Nanobody mutations against a bacterial DUF1428 domain-containing protein

Target, a bacterial DUF1428 domain-containing protein: MAYYDFAVIPVRTSNLAAYRKMVKQGAAAWKRCGALEYVEAIGDGLTPGKRTSFPRSVKAKPDETVGVALLKFKNKAARNKAWKLIMKDPFMNQFDGKTMPFDGKRMFFGGFKPIGGF

Starting nanobody (numbered sequentially along the chain): QVQLVETGGGLVQTGGSLRLSCKASGRTDDIFTTGWFRQAPGKERDFVAKIRRLFSVPTYADSVKGRFTISRDNASNMVYLLMNNLKPEDTAVYYCAALSDPDSQSVEASAYNYWGQGTQVTVSS

Structure prediction before any mutation:
């Protein structure tokens, strides 16, 4: 049964060009690691709301937007293997909390079992 | 399997500092979070700090924020707990623990897959 990871990521608006470049590199890396699908999308007019929202979930600042990412794997075993592989992939060498085009400390992610859809 | 070995415990006076080390060996690529827990006599293991391997993200218990710093050396698979401004209530056996789930946010001891043998920290008044 397929297995998914989803992430919510605060991205400074001024960093969007760098973020897109990173996503291109990430697509190649996740494919090398066995992911079946990798999708990144940027929020379009998201509002903070009063209770919860995409911006609130990552404590987005006024100069930030929200990215969302999806990874699809063949199964949970493939997902766990892919995570071990990505941590050793050269793609990861570019990250050190000072130079990332997004805030890795405020982002969150997790694994999900599909329950329906096409 | 993963093995964890703690070092750096000892006796220190109130206000002093210690640095604990946790060396991981074996299948270390299975580790995505390393944490420190402590257990005082007659008490349960309490969460102290953890560091998520992805982007080296630390989390601290409220009781140690501002005094303790957790860090990770990617090259050596070492995780450190720098403990400053130690107080008598910090006296405990300190355990290194590891999680094999890349996305776990858990601070509960029951969620951790691997444990070290513990190292004693004693803070004298």
């Amino acid at each position: 049964m397929a297995y998914y990871d989803f992430a919510v990521i605060p991205v400074r608006t001024s960093n969007l060009a760098a973020y897109r470049k990173m996503v291109k590199q990430g697509a190649a890396a996740w494919k090398r690691c066995g992911a079946l699908e990798y999708v990144e999308a940027i929020g379009d007019g998201l509002t903070p709301g009063k209770r919860t929202s995409f911006p609130r979930s990552v404590k987005a600042k006024p100069d930030e937007t929200v990215g969302v990412a999806l990874l699809k794997f063949k199964n949970k075993a493939a997902r766990n293997k892919a995570w071990k592989l990505i941590m050793k992939d050269p793609f990861m060498n570019q990250f050190d909390g000072k130079t990332m085009p997004f805030d890795g400390k405020r982002m969150f992610f997790g694994g999900f079992k599909p329950i329906g859809g096409f | 399997q993963v093995q964890l070995v703690e070092t750096g415990g000892g006796l220190v006076q109130t206000g002093g500092s210690l640095r604990l080390s946790c060396k991981a060996s074996g299948r270390t690529d299975d580790i995505f979070t390393t944490g420190w827990f402590r257990q005082a006599p007659g008490k349960e293991r309490d969460f102290v700090a953890k560091i998520r391997r992805l982007f080296s993200v630390p989390t601290y218990a409220d009781s140690v924020k501002g005094r303790f710093t957790i860090s990770r050396d990617n090259a050596s698979n070492m995780v450190y707990l720098l403990m400053n401004n130690l107080k008598p209530e910090d006296t405990a056996v300190y355990y290194c623990a590891a999680l094999s789930d890349p996305d776990s946010q858990s601070v509960e001891a029951s969620a951790y897959n691997y444990w070290g043998q513990g190292t004693q920290v004693t803070v004298s008044s």

All structures and binding outcomes here are predictions from modelled interfaces, and none was measured.

1. The first round combined L54D in CDR2 with D101K in CDR3, and predicted binding was weaker. Binder L54 had rested against target W83, M87 and F109, whereas the aspartate kept only M87. Binder D101 had formed a salt bridge with target R79, but the lysine found no lasting partner. Placing a charge in a hydrophobic patch and reversing one beside an arginine could each explain the loss. The starting nanobody remained the working design.

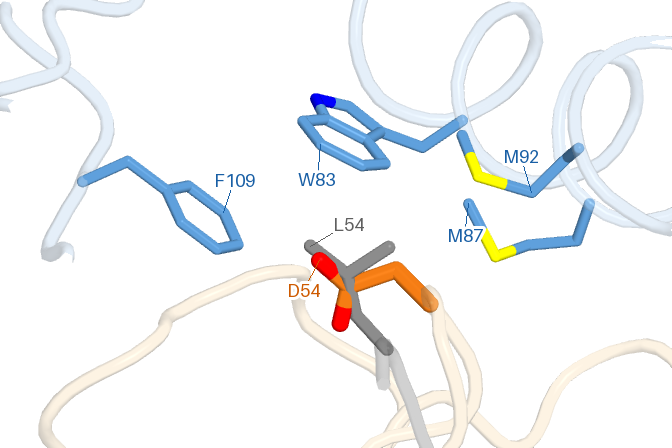
L54D is shown with the old side chain in gray, the new one in orange, and target W83, M87, M92 and F109 in blue. Only one of the repeated predictions is pictured each time, with dashes for its possible hydrogen bonds; the discussion ignores those that don't recur across predictions.

2. With F32L in CDR1 and L54V in CDR2, the nanobody was predicted to bind far worse. Binder F32 had lain against target W83, K84 and M87, sharing that helix face with binder L54. The variant could not be placed reliably, so its contacts were unknown. Shrinking both side chains may have left too little hydrophobic surface to seat the loops. Both mutations were dropped.

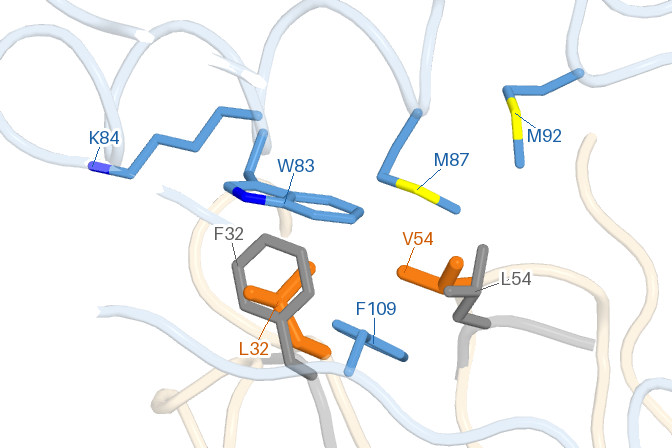
L54V and F32L are shown with target W83, K84, M87, M92 and F109.

3. The CDR3 mutations S100D and D101E together raised predicted affinity. Binder position 100 had no persistent contact before or after, and E101 made the same salt bridge to target R79 as D101, so the contacts did not explain the gain. The longer glutamate may have reached the arginine more comfortably, or the added negative charge may have suited this basic surface. Both mutations entered the working design.

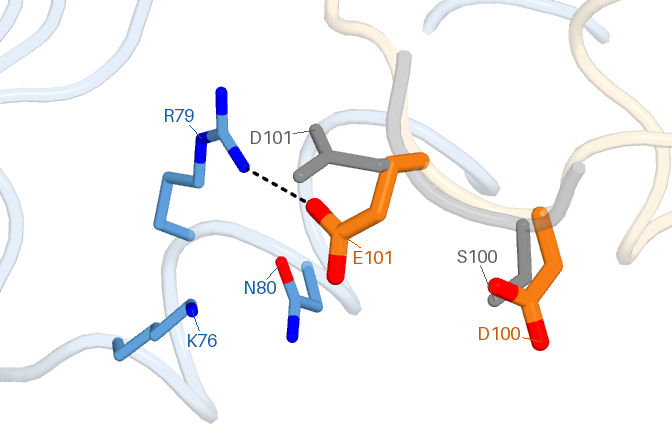
D101E and S100D are shown near target K76, R79 and N80.

4. Q105W in CDR3 left predicted binding about the same. The glutamine had only grazed target F108, while the tryptophan lay against target F108 and F109 and hydrogen-bonded to the F109 backbone. These added contacts brought no evident benefit, and the working design kept Q105.

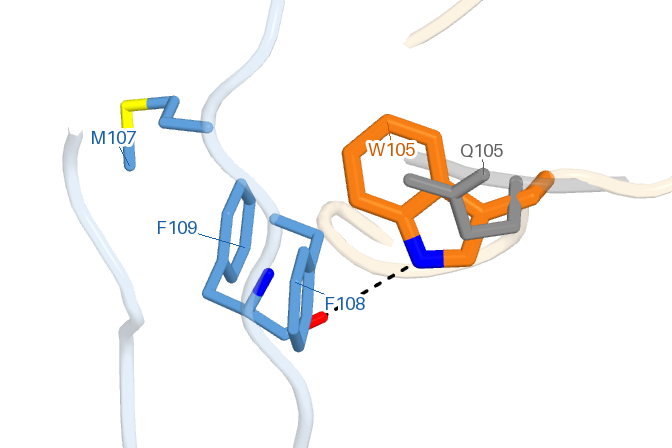
Q105W is shown beside target M107, F108 and F109.

5. With D103A in CDR3, the nanobody was predicted to bind better. Binder D103 had paired with target R79 in the starting model, but in the working design it merely brushed target F109. Alanine settled against that ring, as did binder P102, while binder R52 and S104 lost contact with it. A small nonpolar group probably suited the aromatic surface better than a carboxylate without a partner. D103A was carried forward.

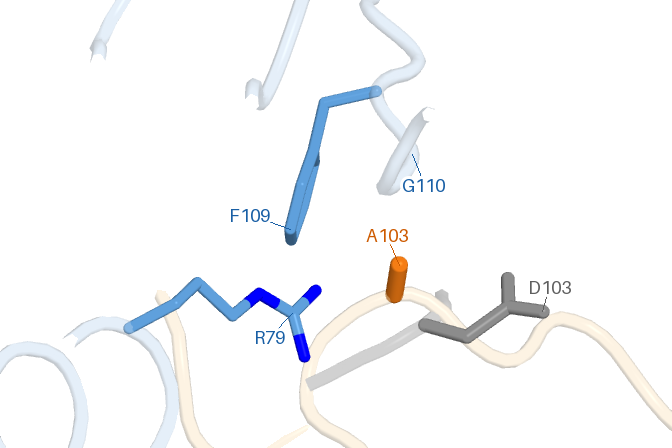
D103A is shown with target R79, F109 and G110.

6. P102M in CDR3 made predicted binding much weaker. The proline had sat against target R79, W83 and F109; methionine kept W83 and F109 but exchanged R79 for M87. Since it still reached the hydrophobic patch, the loss may have reflected the compact shape of proline or its restraint on the loop backbone. The working design kept P102.

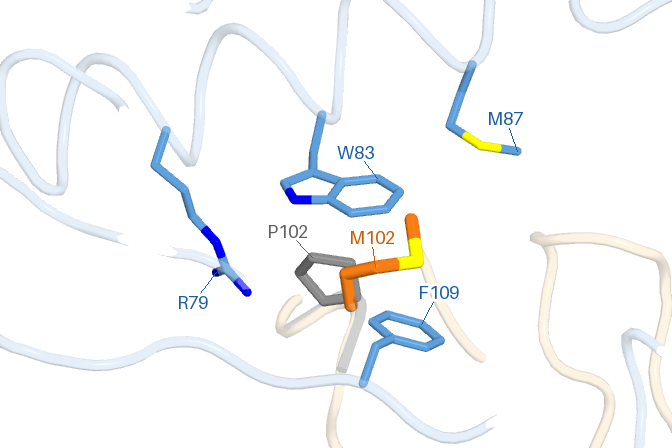
P102M is shown among target R79, W83, M87 and F109.

7. This round paired D29Q in CDR1 with P102Y, and predicted affinity was far lower. The glutamine lost the salt bridge that binder D29 had made with target K88. The tyrosine retained the proline's target partners, R79, W83 and F109, although binder F32 left target M87 and binder R52 gained target F109. The missing charge pair, a bulky ring disturbing the fit, or both could have been responsible. Neither mutation was kept.

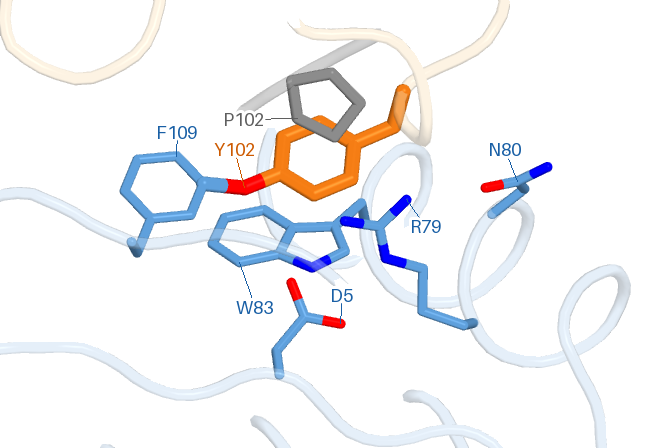
P102Y is shown with target D5, R79, N80, W83 and F109.

8. F55W and P58G, both in CDR2, lowered predicted affinity. Binder F55 had nestled among target F95, M100, F102 and M107. Tryptophan kept these and also reached target M22 and M92, while binder V57 gained target G104. Binder position 58 only skimmed target K105 as either residue. The larger ring may have fitted awkwardly, or glycine may have loosened the backbone. The working design stayed as it was.

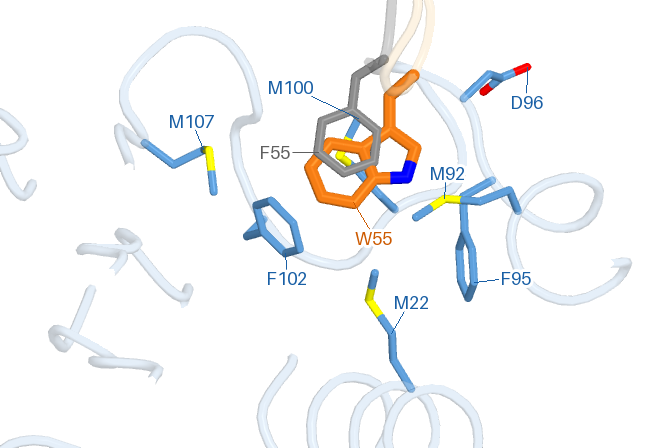
F55W is shown among target M22, M92, F95, M100, F102 and M107.

9. The E101W variant was predicted to bind far worse. Tryptophan replaced the salt bridge to target R79 with contacts across target Y3, K76, R79 and N80. Other contacts appeared, including a hydrogen bond from the binder P102 backbone to target R79, but binder P102 and A103 both left target F109, and binder F32 left target M87. The new surface apparently could not repay the lost charge pair and disturbed packing. E101 was retained.

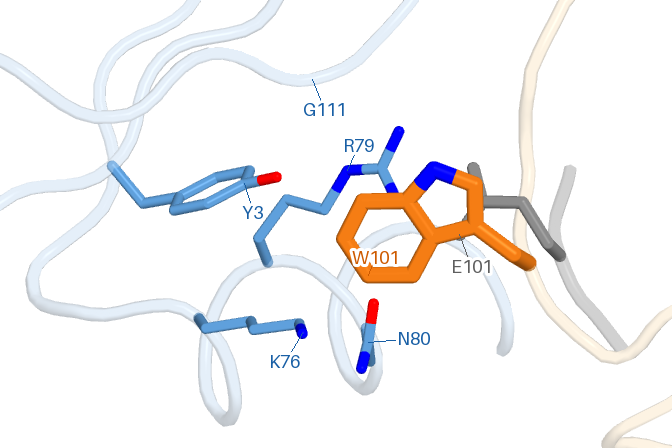
E101W is shown with target Y3, K76, R79, N80 and G111.

10. When F32W was combined with L54I, predicted binding was weaker. The tryptophan met the same target residues as the phenylalanine, W83, K84 and M87. The isoleucine held target W83 and F109 but lost the leucine's contacts with M87 and M92. The salt bridge from binder D29 to target K88 also disappeared, as did the contact of binder F55 with target M107. Both replacements were hydrophobic, which suggested that shape mattered here too. Neither was adopted.

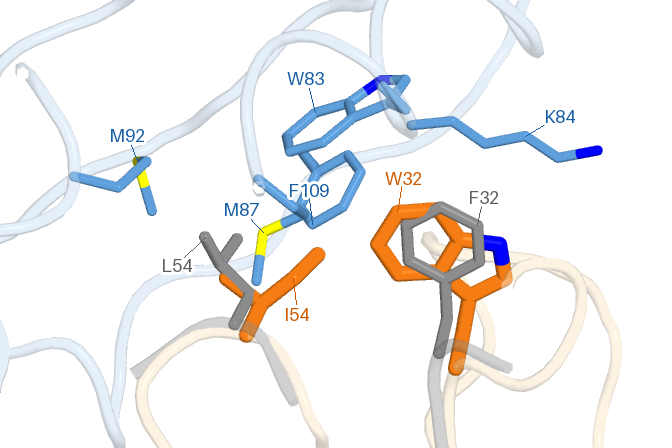
L54I and F32W are shown against target W83, K84, M87, M92 and F109.

11. R52G and F55Y in CDR2 gave much lower predicted affinity. Glycine removed the hydrogen bond from binder R52 to the backbone of target G104. Tyrosine stayed against target M100, F102 and M107 but lost F95. Its hydroxyl may have been poorly suited to this nonpolar site, although that effect could not be separated from the loss of the arginine. Both mutations were discarded.

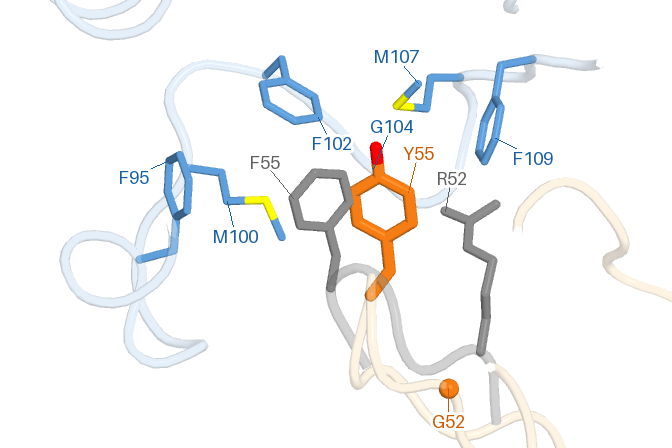
F55Y and R52G are shown with target F95, M100, F102, G104, M107 and F109.

12. After R53E in CDR2, predicted affinity was essentially unchanged. Both side chains leaned on target M87, presumably through their aliphatic portions, which would explain why reversing the charge mattered little. The working design kept R53.

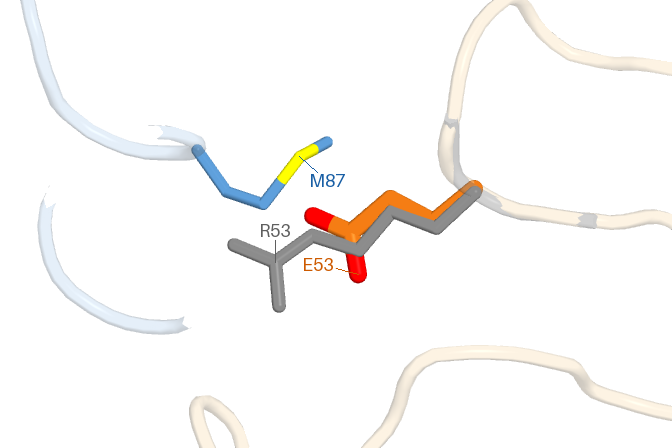
R53E is shown next to target M87.

13. F32L together with P102D was predicted to bind far worse. Binder F32 had covered target W83, K84 and M87, and binder P102 had met target R79, W83 and F109. The variant had no dependable binding orientation, as in round 2. That cast suspicion on the shared F32L, but it had not been tested alone, and a carboxylate beside the target's aromatic rings could also have been costly. Neither mutation was kept.

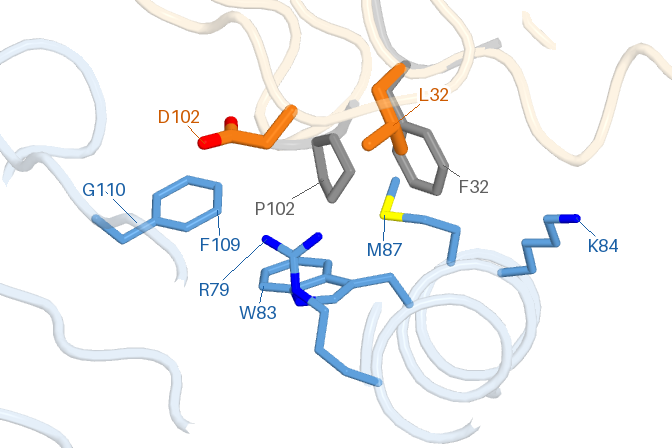
P102D and F32L are shown with the variant laid onto the earlier design's pose, beside target R79, W83, K84, M87 and F109.

14. V57T in CDR2 made no clear difference to predicted binding. Threonine, close to valine in shape, preserved the contact with target K105. The hydrogen bond from binder R52 to the target G104 backbone was absent, which hinted that this bond was dispensable. V57 stayed in the working design.

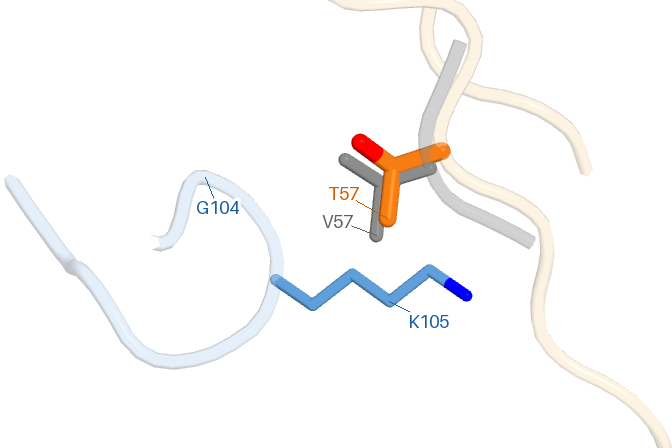
V57T is shown beside target G104 and K105.

15. With V57Y and E101Q, predicted binding was much weaker. Tyrosine still rested on target K105, but glutamine lost the salt bridge and made only glancing contact with target K76 and R79. CDR3 gained other contacts, including a hydrogen bond from binder S104 to the target F109 backbone, while binder F32, F55 and P102 lost target M87, M107 and F109, respectively. The resemblance to round 9 pointed to the missing negative charge, though the tyrosine may have contributed. The pair was dropped.

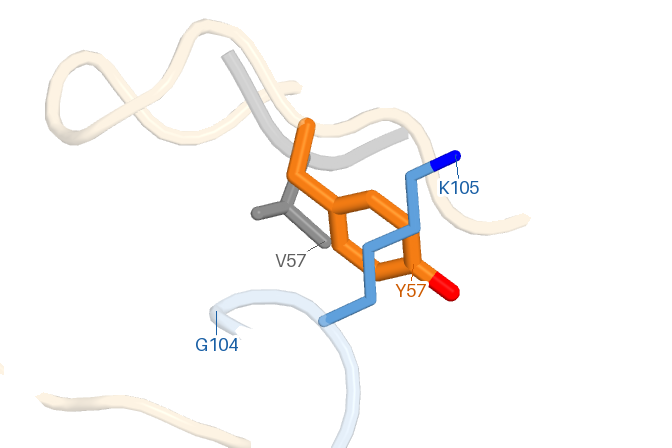
V57Y is shown with target G104 and K105.

16. The A103T variant was predicted to bind about as well as the working design. Threonine kept the alanine's contact with target F109, added target W83 and G110, and hydrogen-bonded to target R79. Meanwhile, binder R52 gained contact with target F109 and binder P102 lost it. The site seemed to accept a small neutral residue with or without a hydroxyl. A103 was retained.

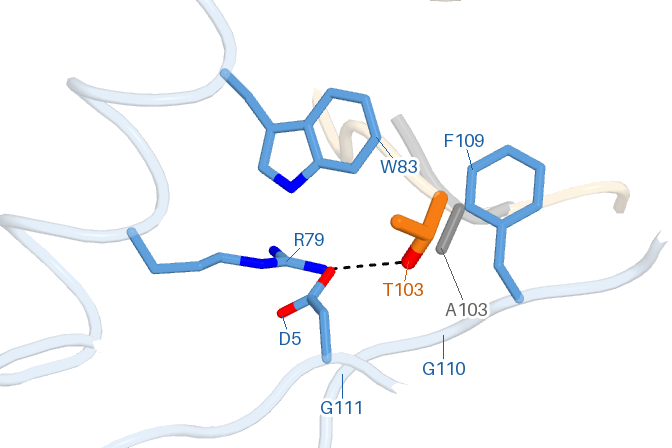
A103T is shown among target D5, R79, W83, F109, G110 and G111.

17. Predicted affinity held roughly level with P58E. Like the proline, the glutamate had only marginal contact with target K105, and no salt bridge formed. Simply placing an acid near a lysine was apparently not enough at this edge of the interface. The mutation was not carried forward.

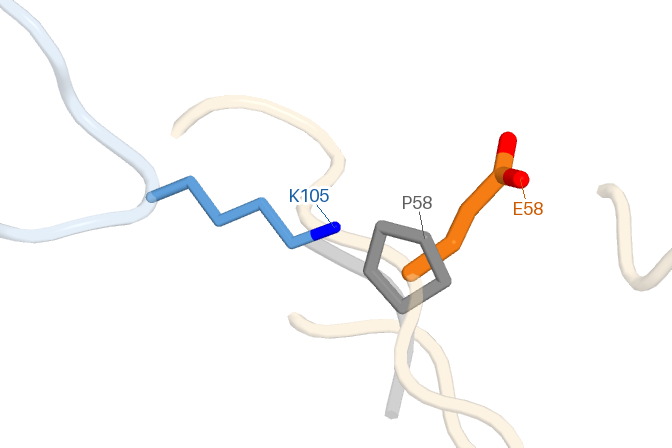
P58E is shown near target K105.

18. V57S and P102A together weakened predicted binding. Serine only brushed target G104 and K105, where valine had rested against the lysine. Alanine kept target W83 and F109 but lost the proline's contact with R79. Either smaller side chain could have caused the drop, though it agreed with the other losses seen when binder P102 was replaced. Neither mutation was kept.

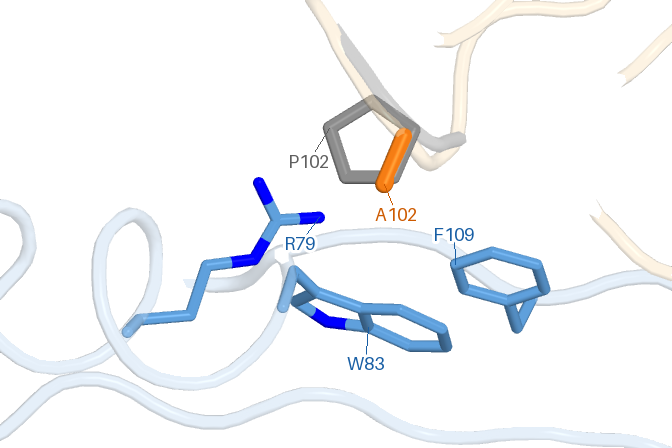
P102A is shown with target R79, W83 and F109.

The best design overall was the working design from round 5, carrying S100D, D101E and D103A. It was predicted to bind far better than the starting nanobody, and its interface was modelled with confidence.

Final nanobody: QVQLVETGGGLVQTGGSLRLSCKASGRTDDIFTTGWFRQAPGKERDFVAKIRRLFSVPTYADSVKGRFTISRDNASNMVYLLMNNLKPEDTAVYYCAALDEPASQSVEASAYNYWGQGTQVTVSS

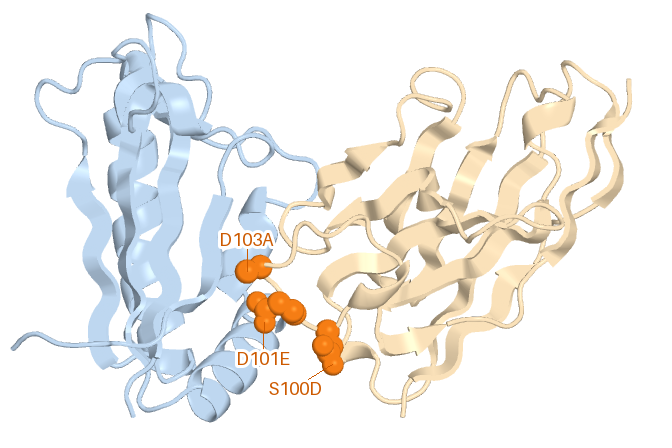
The whole final complex is shown with the target in pale blue, the binder in pale orange, and the side chains changed by S100D, D101E and D103A as orange spheres.

The predictions favored a closely fitted hydrophobic center: binder F32 and L54 on target W83 and M87, with L54 also reaching target M92 and F109, and binder F55 among target F95, M100, F102 and M107. Every variant that altered these binder residues fared worse, even with conservative replacements, although each carried a second mutation. In CDR3, they favored proline at 102, against target R79, W83 and F109, and a small neutral residue at 103, alanine or threonine, beside target F109.

Around that center, the favored design set acidic side chains against the target's basic ones: binder E101 with target R79, binder D29 with target K88, and binder D30, which was never varied, with target K84. The evidence was strongest for a negative charge at 101, though the gain from glutamate was not separated from that of S100D. Binder positions 53, 57, 58 and 105 each tolerated a substitution without benefit. The predictions argued against removing the acid at 101, replacing the proline at 102, putting a charge on the hydrophobic patch, or enlarging side chains simply to add contacts.